Client: The target is a DUF3562 domain-containing protein from Mycobacteriaceae, possibly a single domain of it, and the binder is an antibody Fv.

Target sequence: MPPRAGISEQTRIAEIERRLMEQFPGISIEVLDAAVREHHSRFQASPIRDFIPLLVEKRVRQELAEASLSHPVA

Starting design: VH: QVQLVQSGAEVKKPGSSVKVSCKASGYNFTLGQYSWVRQAPGQGLEYLGYINPFDGNTNYNEKFKGRVTITADKSTSTAYMELSSLRSEDTAVYYCARDLYLAYLNIYEYVWGQGTMVTVSS VL: DVVMTQSPLSLPVTLGQPASISCRSSQSLVSDYGLTYLNWFQQRPGQSPRRLIYKVSNRDSGVPDRFSGSGSGTDFTLKISRVEAEDVGVYYCMQDNQIPRTFGQGTKLEIK

The predicted pose of the binder on its target:
């Protein structure tokens, strides 16, 4: 059975949301939370978990940066 | 529009290796995951593995671990799958697929390449 | 590995009639966030597969609304409300909750 995220890992994920809100002012917390959950949930079956919070943060930051560059602003 | 264009058909002898390429166009190559799936003649779909080109994270189906290597080249927007120690039962169409899941942007796309026939015969 | 079992494996259907394909997983497909990565793919004769449904019930862009997905836990269903000639092909479920990703064996839909 693959390991589930522990309390420490989930705490680190919550810290990621806070950091990303600081880096991307004006982002909706609801939309950010959806992105974090999607990327984090994709690691649920991973047996090696030490770097998952780092990878989740990097992937979410990539998505947010792409949104800033690829969506024209009127 | 994301498109995946794969390299051409190959005929190989048992014991050799094949490396199939999958060139992506459209959305940023490093977003999402690139997976490899094969289909033997008249058979169903079988998963081989994936790579995330952004961070290099890979995952392999244990059935093929040791024989399959999946890589990505960011500079050419190309993913690769190499299968070694080929056997006749490895004869199949090999597909690459891109799973794009951008929840922040509400973009979910799943795109397949056209497939690459690999025939292993003596 | 999670085994995905489809039923039926062969599905002859009269044009305009409904079709239903079952997919059962050997393990529950639920993440810690309650997300179920159960997908449905269509493969028309001679073509690459195409995703129809993701996360159980979400239609991909360009997929007609006569296709619907449902289910939870271990039991999932793809329904076609009115089968059209272009629906001929093989339908696969696939789970992405557990490593490795696994496909059902396929259901061949034919017009009788």
């Amino acid at each position: 059975m693959p390991p589930r995220a522990g309390i420490s890992e989930q705490t680190r994920i919550a810290e990621i949301e806070r950091r990303l809100m600081e880096q991307f002012p004006g982002i909706s917390i609801e939309v950010l939370d959806a992105a974090v959950r999607e990327h984090h949930s994709r690691f649920q079956a991973s047996p090696i978990r030490d770097f998952i919070p780092l990878l989740v943060e990097k992937r979410v930051r990539q998505e947010l940066a792409e949104a800033s560059l690829s969506h024209p602003v009127a | 529009q994301v498109q995946l264009v794969q390299s051409g058909a190959e005929v190989k002898k048992p014991g050799s290796s094949v490396k199939v390429s999958c060139k992506a166009s459209g959305y940023n190559f490093t977003l999402g995951q690139y997976s490899w799936v094969r289909q033997a003649p008249g058979q169903g779909l079988e998963y081989l593995g994936y790579i995330n080109p952004f961070d290099g994270n890979t995952n392999y189906n244990e059935k093929f671990k040791g024989r399959v290597t999946i890589t990505a080249d960011k500079s050419t927007s190309t993913a690769y799958m190499e299968l070694s120690s080929l056997r006749s039962e490895d004869t199949a169409v090999y597909y690459c697929a891109r799973d794009l899941y951008l929840a922040y942007l509400n973009i979910y796309e799943y795109v397949w390449g056209q497939g690459t026939m690999v025939t292993v015969s003596s | 590995d999670v085994v995905m079992t489809q039923s039926p494996l062969s599905l002859p259907v009269t044009l305009g009639q409904p079709a239903s394909i079952s997919c059962r997983s050997s393990q529950s497909l639920v993440s810690d966030y309650g997300l179920t990565y159960l997908n449905w793919f269509q493969q028309r004769p001679g073509q690459s597969p195409r995703r129809l449904i993701y996360k159980v019930s979400n239609r991909d862009s360009g997929v007609p609304d006569r296709f619907s997905g449902s289910g939870s836990g271990t039991d999932f269903t793809l329904k076609i409300s009115r089968v059209e000639a272009e629906d001929v092909g093989v339908y696969y479920c696939m789970q992405d909750n557990q490593i490795p990703r696994t496909f059902g064996q396929g259901t061949k839909l034919e017009i009788k």

How does it sit?

Consultant: The structures and binding outcomes here are all computed, and none comes from an experiment. Numbering is sequential along each chain, without an antibody scheme.

Heavy CDR-H3 lies against the target's helices, with the backbone of heavy Ala103, Tyr104 and Leu105 hydrogen-bonded to target Glu63. Heavy CDR-H1 meets target Gln62 and Glu66, while light CDR-L1 covers the target from Arg37 to Gln44. Salt bridges join heavy Asp55 to target Arg59, heavy Asp99 and light Asp96 to target Arg42, and light Lys55 to target Glu38. This design is our first template, meaning the best so far, against which each candidate is judged.

Client: What happens with leucine in place of light Asn97, in CDR-L3?

Consultant: Predicted binding is improved. The asparagine only grazes target Ala45, whereas leucine rests against target Gln44. Around target Ser41, light Ser31 gains packing, light Tyr33 loses it, and light Tyr37 gives up a hydrogen bond. The new nonpolar contact probably outweighs those losses. This candidate becomes the template.

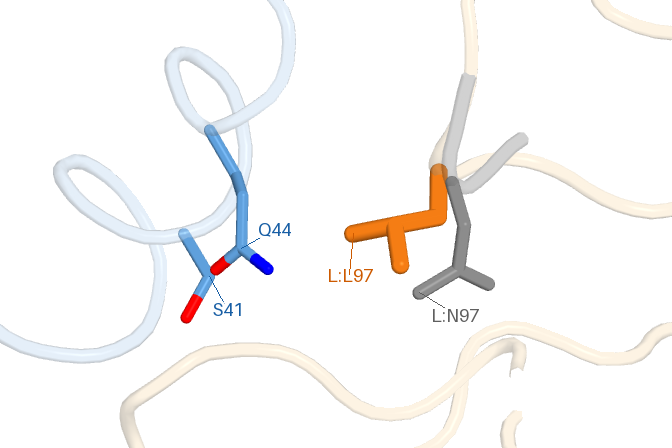
Leucine in place of light Asn97, near target Ser41 and Gln44, with the old side chain gray, the new one orange and target residues blue. In every panel, a dashed line is a polar contact in that particular model; the description keeps to bonds found in a majority of the models.

Client: And tyrosine in place of heavy Gln33, in CDR-H1?

Consultant: Computed binding goes down sharply. Glutamine hardly reaches target Arg42 and Arg59. Tyrosine does lean on Arg42, but heavy Thr30 loses its backbone hydrogen bond to target Gln62, and some light-chain packing on target Ser41 and Glu38 disappears. The ring may be too bulky to fit without disturbing its surroundings.

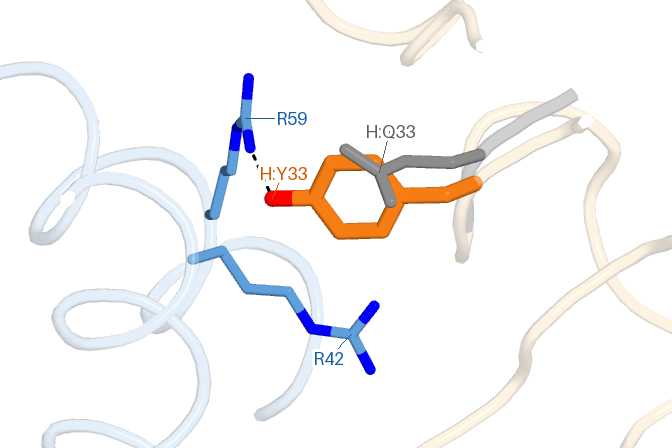
Tyrosine in place of heavy Gln33, with target Arg42 and Arg59.

Client: What about aspartate in place of light Leu35, with histidine in place of light Lys55?

Consultant: That candidate is expected to be a much weaker binder, and it has no reliable pose. In the template, light Leu35 in CDR-L1 skims target Arg37, Glu38 and Ser41, and light Lys55 in CDR-L2 pairs with that glutamate. A mostly neutral histidine would likely forfeit the salt bridge while aspartate adds repulsion nearby, but their effects can't be separated.

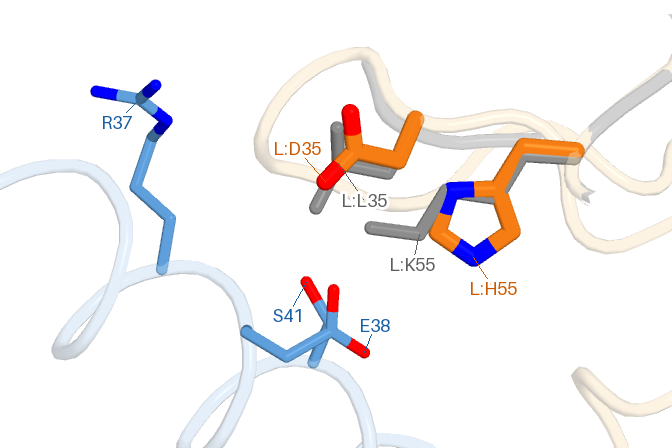
Aspartate and histidine in place of light Leu35 and Lys55, laid onto the template's pose beside target Arg37, Glu38 and Ser41.

Client: How does valine in place of heavy Ala103 fare?

Consultant: Predicted affinity rises. Both residues nestle against target Ala34, Ala35 and Glu38 and keep the backbone hydrogen bond to target Glu63, so the contacts alone don't explain the gain. Perhaps the branched side chain fills the space over the target's small alanines more snugly. The swap joins the template.

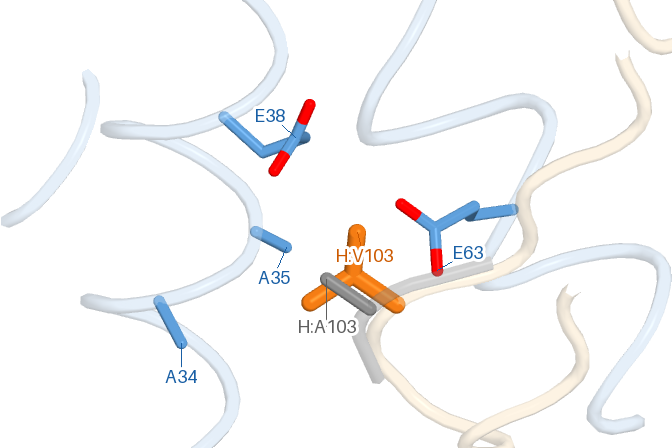
Valine in place of heavy Ala103, with target Ala34, Ala35, Glu38 and Glu63.

Client: What does glutamine in place of light Tyr33 do, in CDR-L1?

Consultant: It is predicted to destabilize the complex severely. The tyrosine lies against target Arg37 and His40 and hydrogen-bonds to the histidine. The candidate can't be placed with confidence, but I infer that a flexible amide is a poor substitute for that broad, flat ring.

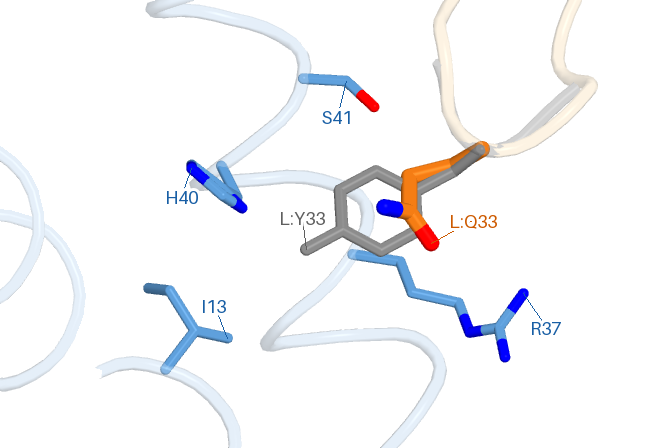
Glutamine in place of light Tyr33, laid onto the template's pose near target Ile13, Arg37, His40 and Ser41.

Client: And tyrosine in place of heavy Asp55, in CDR-H2?

Consultant: Predicted binding is reduced. Aspartate touches target Leu55 and forms a salt bridge with target Arg59. Tyrosine spreads over target Phe43, Leu55 and Arg59 and hydrogen-bonds to that leucine's backbone, but it has no charge. Heavy Thr30, Asn52 and Tyr101 also lose contacts. The added surface apparently doesn't repay these losses.

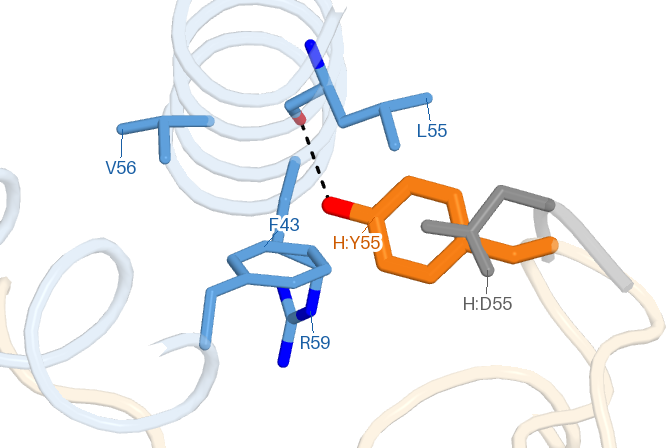
Tyrosine in place of heavy Asp55, with target Phe43, Leu55, Val56 and Arg59.

Client: Suppose we have isoleucine in place of both heavy Phe54 and light Leu97?

Consultant: Predicted affinity falls steeply. In the template, heavy Phe54 in CDR-H2 covers target Lys58, Arg59 and Gln62, and light Leu97 meets target Gln44. Isoleucine branches close to the backbone and may fit these surfaces less well. With paired swaps and no trustworthy pose, neither can take the blame alone.

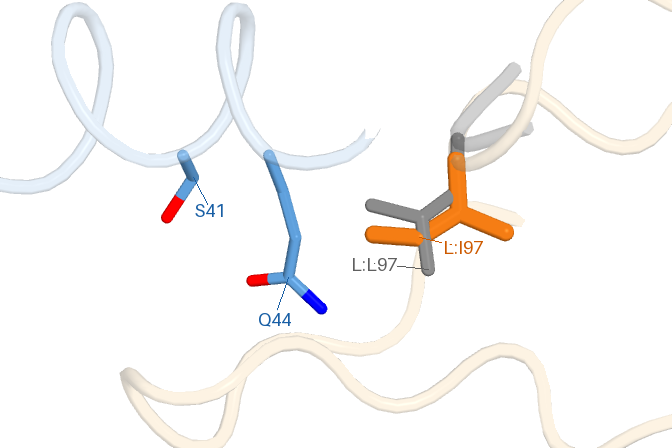
Isoleucine in place of light Leu97, laid onto the template's pose beside target Ser41 and Gln44.

Client: What of arginine in place of heavy Leu31, plus asparagine in place of heavy Asp99?

Consultant: Computed binding goes down a long way. The CDR-H1 leucine contacts target Gln62 and Glu66; arginine keeps only Glu66, adding a salt bridge to it. In CDR-H3, neutral asparagine loses the salt bridge to target Arg42 and scarcely touches it. The pose shifts, and heavy Thr30 and Leu105 shed contacts. The new charge pair seems unable to offset the combined disruption.

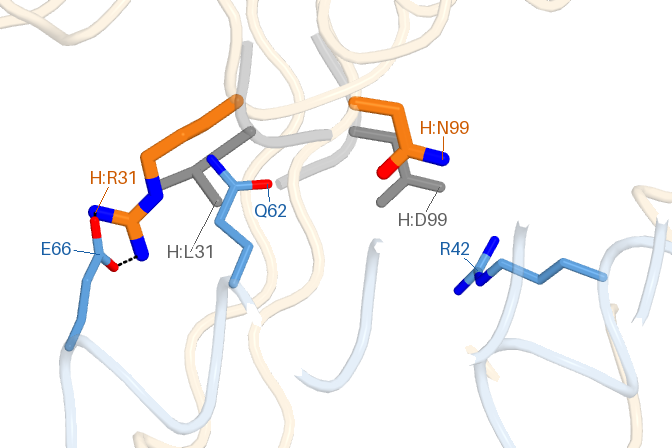
Arginine and asparagine in place of heavy Leu31 and Asp99, with target Arg42, Gln62 and Glu66.

Client: How about glutamine in place of heavy Asn52, with arginine in place of heavy Tyr101?

Consultant: Predicted binding is greatly reduced, and the pose is uncertain. The template's asparagine, in CDR-H2, sits against target Arg59, and its tyrosine, in CDR-H3, against target Glu38, His39 and Arg42. Arginine could bring unwelcome positive charge near target Arg42, though the longer glutamine might also be at fault.

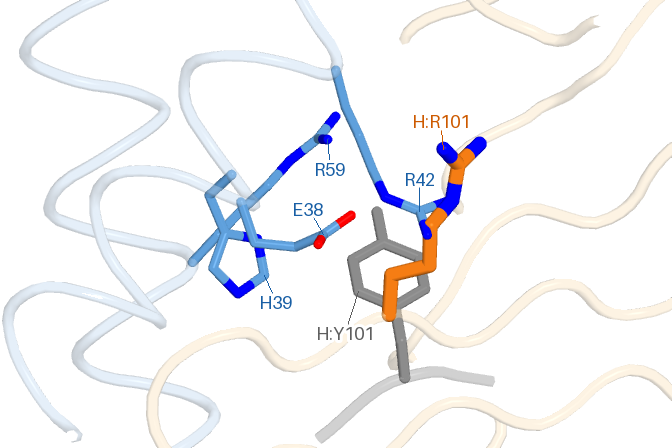
Arginine in place of heavy Tyr101, laid onto the template's pose with target Glu38, His39, Arg42 and Arg59.

Client: And valine in place of both heavy Asn57 and heavy Tyr104?

Consultant: This candidate is expected to be a stronger binder. In CDR-H2, the asparagine only brushes target Phe43 and Arg59, while valine settles on target Leu55. In CDR-H3, valine gives up the tyrosine's contact with target Ala67 but keeps target Ile27, Val31, Glu63 and Leu64, along with the backbone hydrogen bond. Light Asp32 also gains a salt bridge to target Arg4. Compact nonpolar side chains plausibly suit these largely hydrophobic patches, although neither swap can be credited alone. Both enter the template.

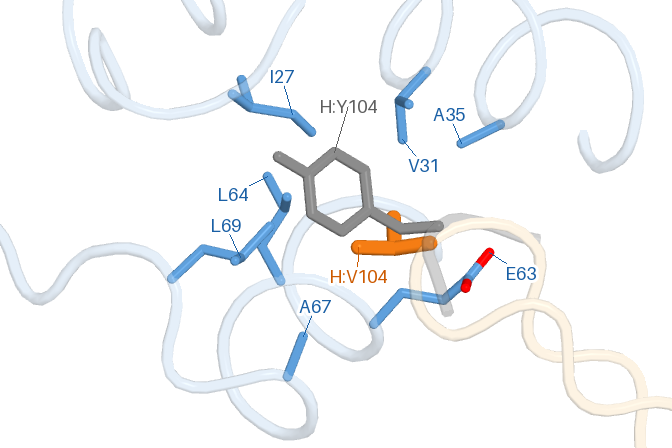
Valine in place of heavy Tyr104, with target residues including Ile27, Val31, Glu63, Leu64 and Ala67.

Client: What comes of serine in place of heavy Asp55, with arginine in place of heavy Tyr101?

Consultant: Together they are predicted to destabilize the complex badly, leaving no dependable pose. Serine can't supply the aspartate's salt bridge to target Arg59, and arginine again removes the ring lying over target Glu38, His39 and Arg42. That makes the arginine a suspect, but both times it has company.

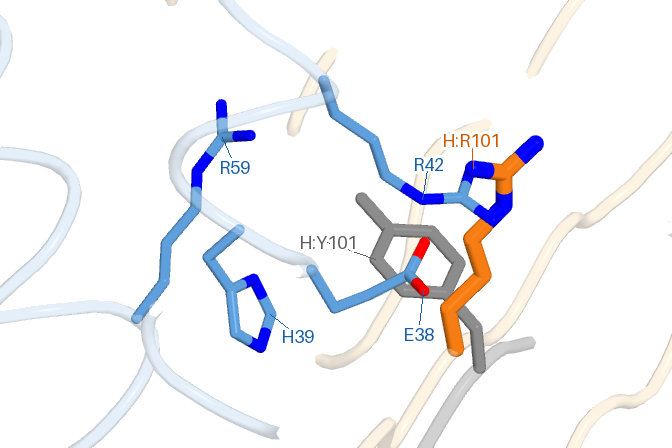
Arginine in place of heavy Tyr101, overlaid on the template's pose near target Glu38, His39, Arg42 and Arg59.

Client: Consider phenylalanine in place of light Asp32, with isoleucine in place of light Leu35.

Consultant: Predicted binding is essentially unchanged. Phenylalanine trades the salt bridge with target Arg4 for packing against target Arg4, Ala5 and His40, and keeps the packing and backbone hydrogen bond at target Gln44. Isoleucine touches target Arg37 just as leucine does. The exchanges in CDR-L1 seem to balance, and the template stays as it is.

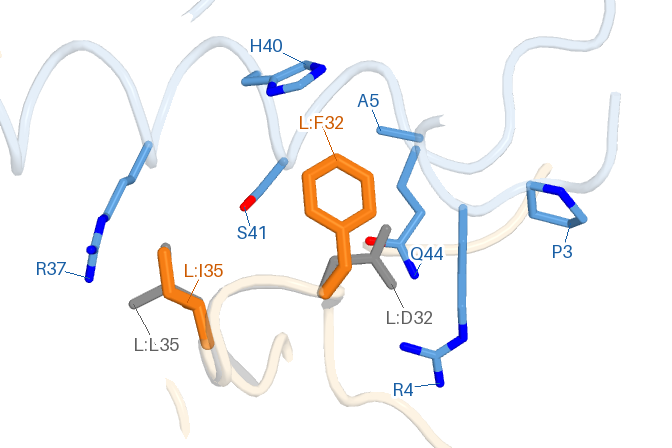
Phenylalanine and isoleucine in place of light Asp32 and Leu35, with target residues including Arg4, Ala5, Arg37, His40 and Gln44.

Client: And leucine in place of heavy Thr30, in CDR-H1?

Consultant: Computed binding holds about level. Threonine hydrogen-bonds to target Gln62 through both backbone and side chain, whereas leucine makes only glancing contact. Heavy Asn28 picks up a hydrogen bond to target Glu66, which may compensate. The template keeps threonine.

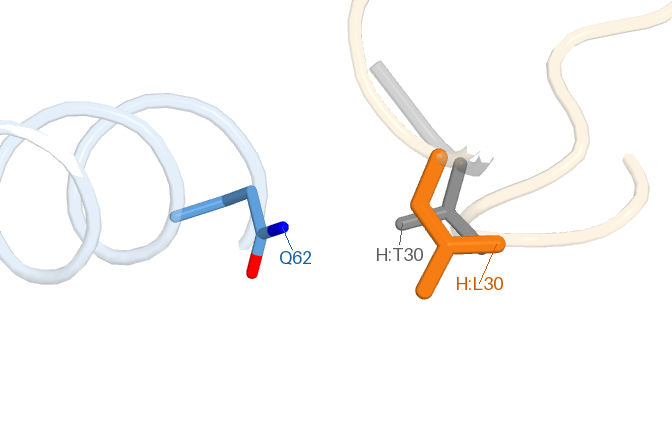
Leucine in place of heavy Thr30, beside target Gln62.

Client: What about glycine in place of heavy Asp55?

Consultant: Predicted affinity falls sharply. With no side chain, the position loses both the salt bridge to target Arg59 and the packing against target Leu55. Heavy Thr30, Asn52 and Val104 lose contacts too. Together with the tyrosine candidate, this suggests that the aspartate's charge helps anchor CDR-H2.

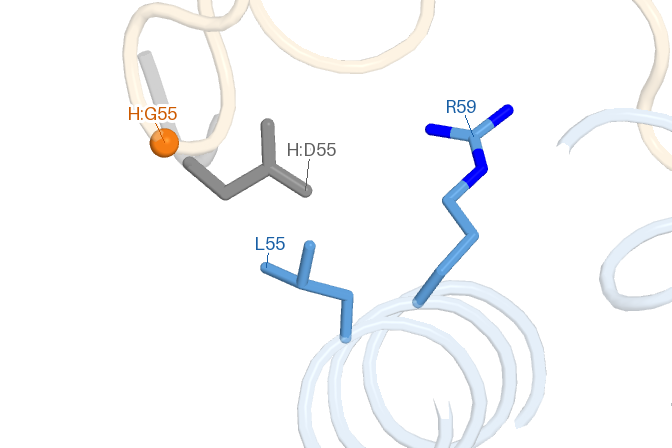
Glycine in place of heavy Asp55, with target Leu55 and Arg59.

Client: How does glutamate in place of light Tyr33 do?

Consultant: It is expected to make a far weaker binder. The tyrosine's contacts with target Arg37 and His40 vanish, the pose moves, and glutamate merely grazes target Pro72. Heavy Thr30, Val57 and Val104 also give up contacts. An acid might look attractive near an arginine but, as with glutamine, the missing ring appears to matter more.

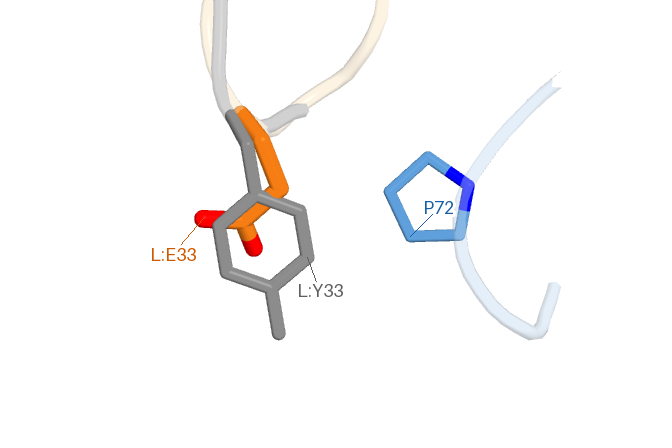
Glutamate in place of light Tyr33, with target Pro72 and the template laid onto the new pose.

Client: And threonine in place of heavy Val104, with aspartate in place of light Tyr33?

Consultant: Predicted binding is much reduced, with no convincing placement on the target. Threonine would put a hydroxyl among target Ile27, Val31 and Leu64, and aspartate removes the ring from target Arg37 and His40. The other swaps at light Tyr33 suggest that this loss could suffice, so threonine's share is unknown.

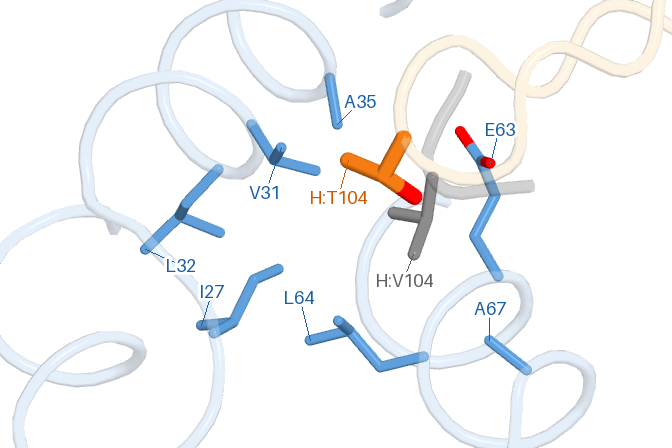
Threonine in place of heavy Val104, laid onto the template's pose with target residues including Ile27, Val31, Glu63 and Leu64.

Client: Which design comes out best overall?

Consultant: The current template, which carries light Leu97 and heavy Val57, Val103 and Val104. Its predicted binding is greatly improved over the start, and its interface is modelled with confidence.

Final design: VH: QVQLVQSGAEVKKPGSSVKVSCKASGYNFTLGQYSWVRQAPGQGLEYLGYINPFDGVTNYNEKFKGRVTITADKSTSTAYMELSSLRSEDTAVYYCARDLYLVVLNIYEYVWGQGTMVTVSS VL: DVVMTQSPLSLPVTLGQPASISCRSSQSLVSDYGLTYLNWFQQRPGQSPRRLIYKVSNRDSGVPDRFSGSGSGTDFTLKISRVEAEDVGVYYCMQDLQIPRTFGQGTKLEIK

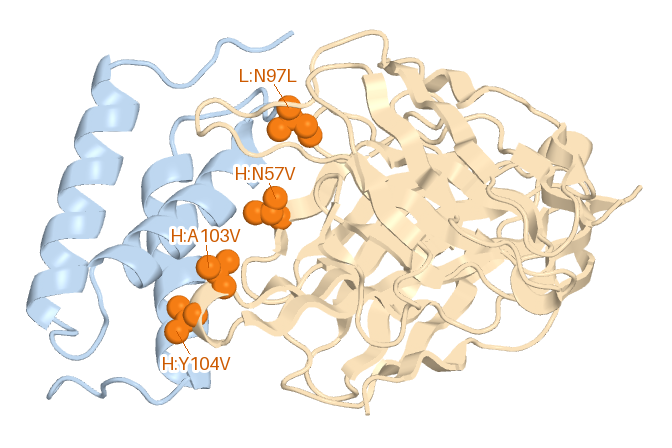
The whole final complex, with the target pale blue, the binder pale orange and side chains that differ from the start as orange spheres.

Client: So what does this target want from a binder?

Consultant: The predictions favor an acid at heavy 55, facing target Arg59, and tyrosine at light 33, against target Arg37 and His40. On the less direct evidence of paired swaps, they favor keeping heavy Asp99 opposite target Arg42, light Lys55 opposite target Glu38, and the rings of heavy Phe54 and Tyr101.

Around those anchors, they prefer modest nonpolar side chains: leucine at light 97, valine at heavy 103, and valines at heavy 57 and 104 taken together, with the CDR-H3 backbone still bonded to target Glu63. Heavy 30 and light 32 and 35 appear to tolerate some change. They argue against a bulky ring at heavy 33, replacing the interface's anchoring tyrosines with polar or charged side chains, and giving up the salt bridge to target Arg59 for extra packing.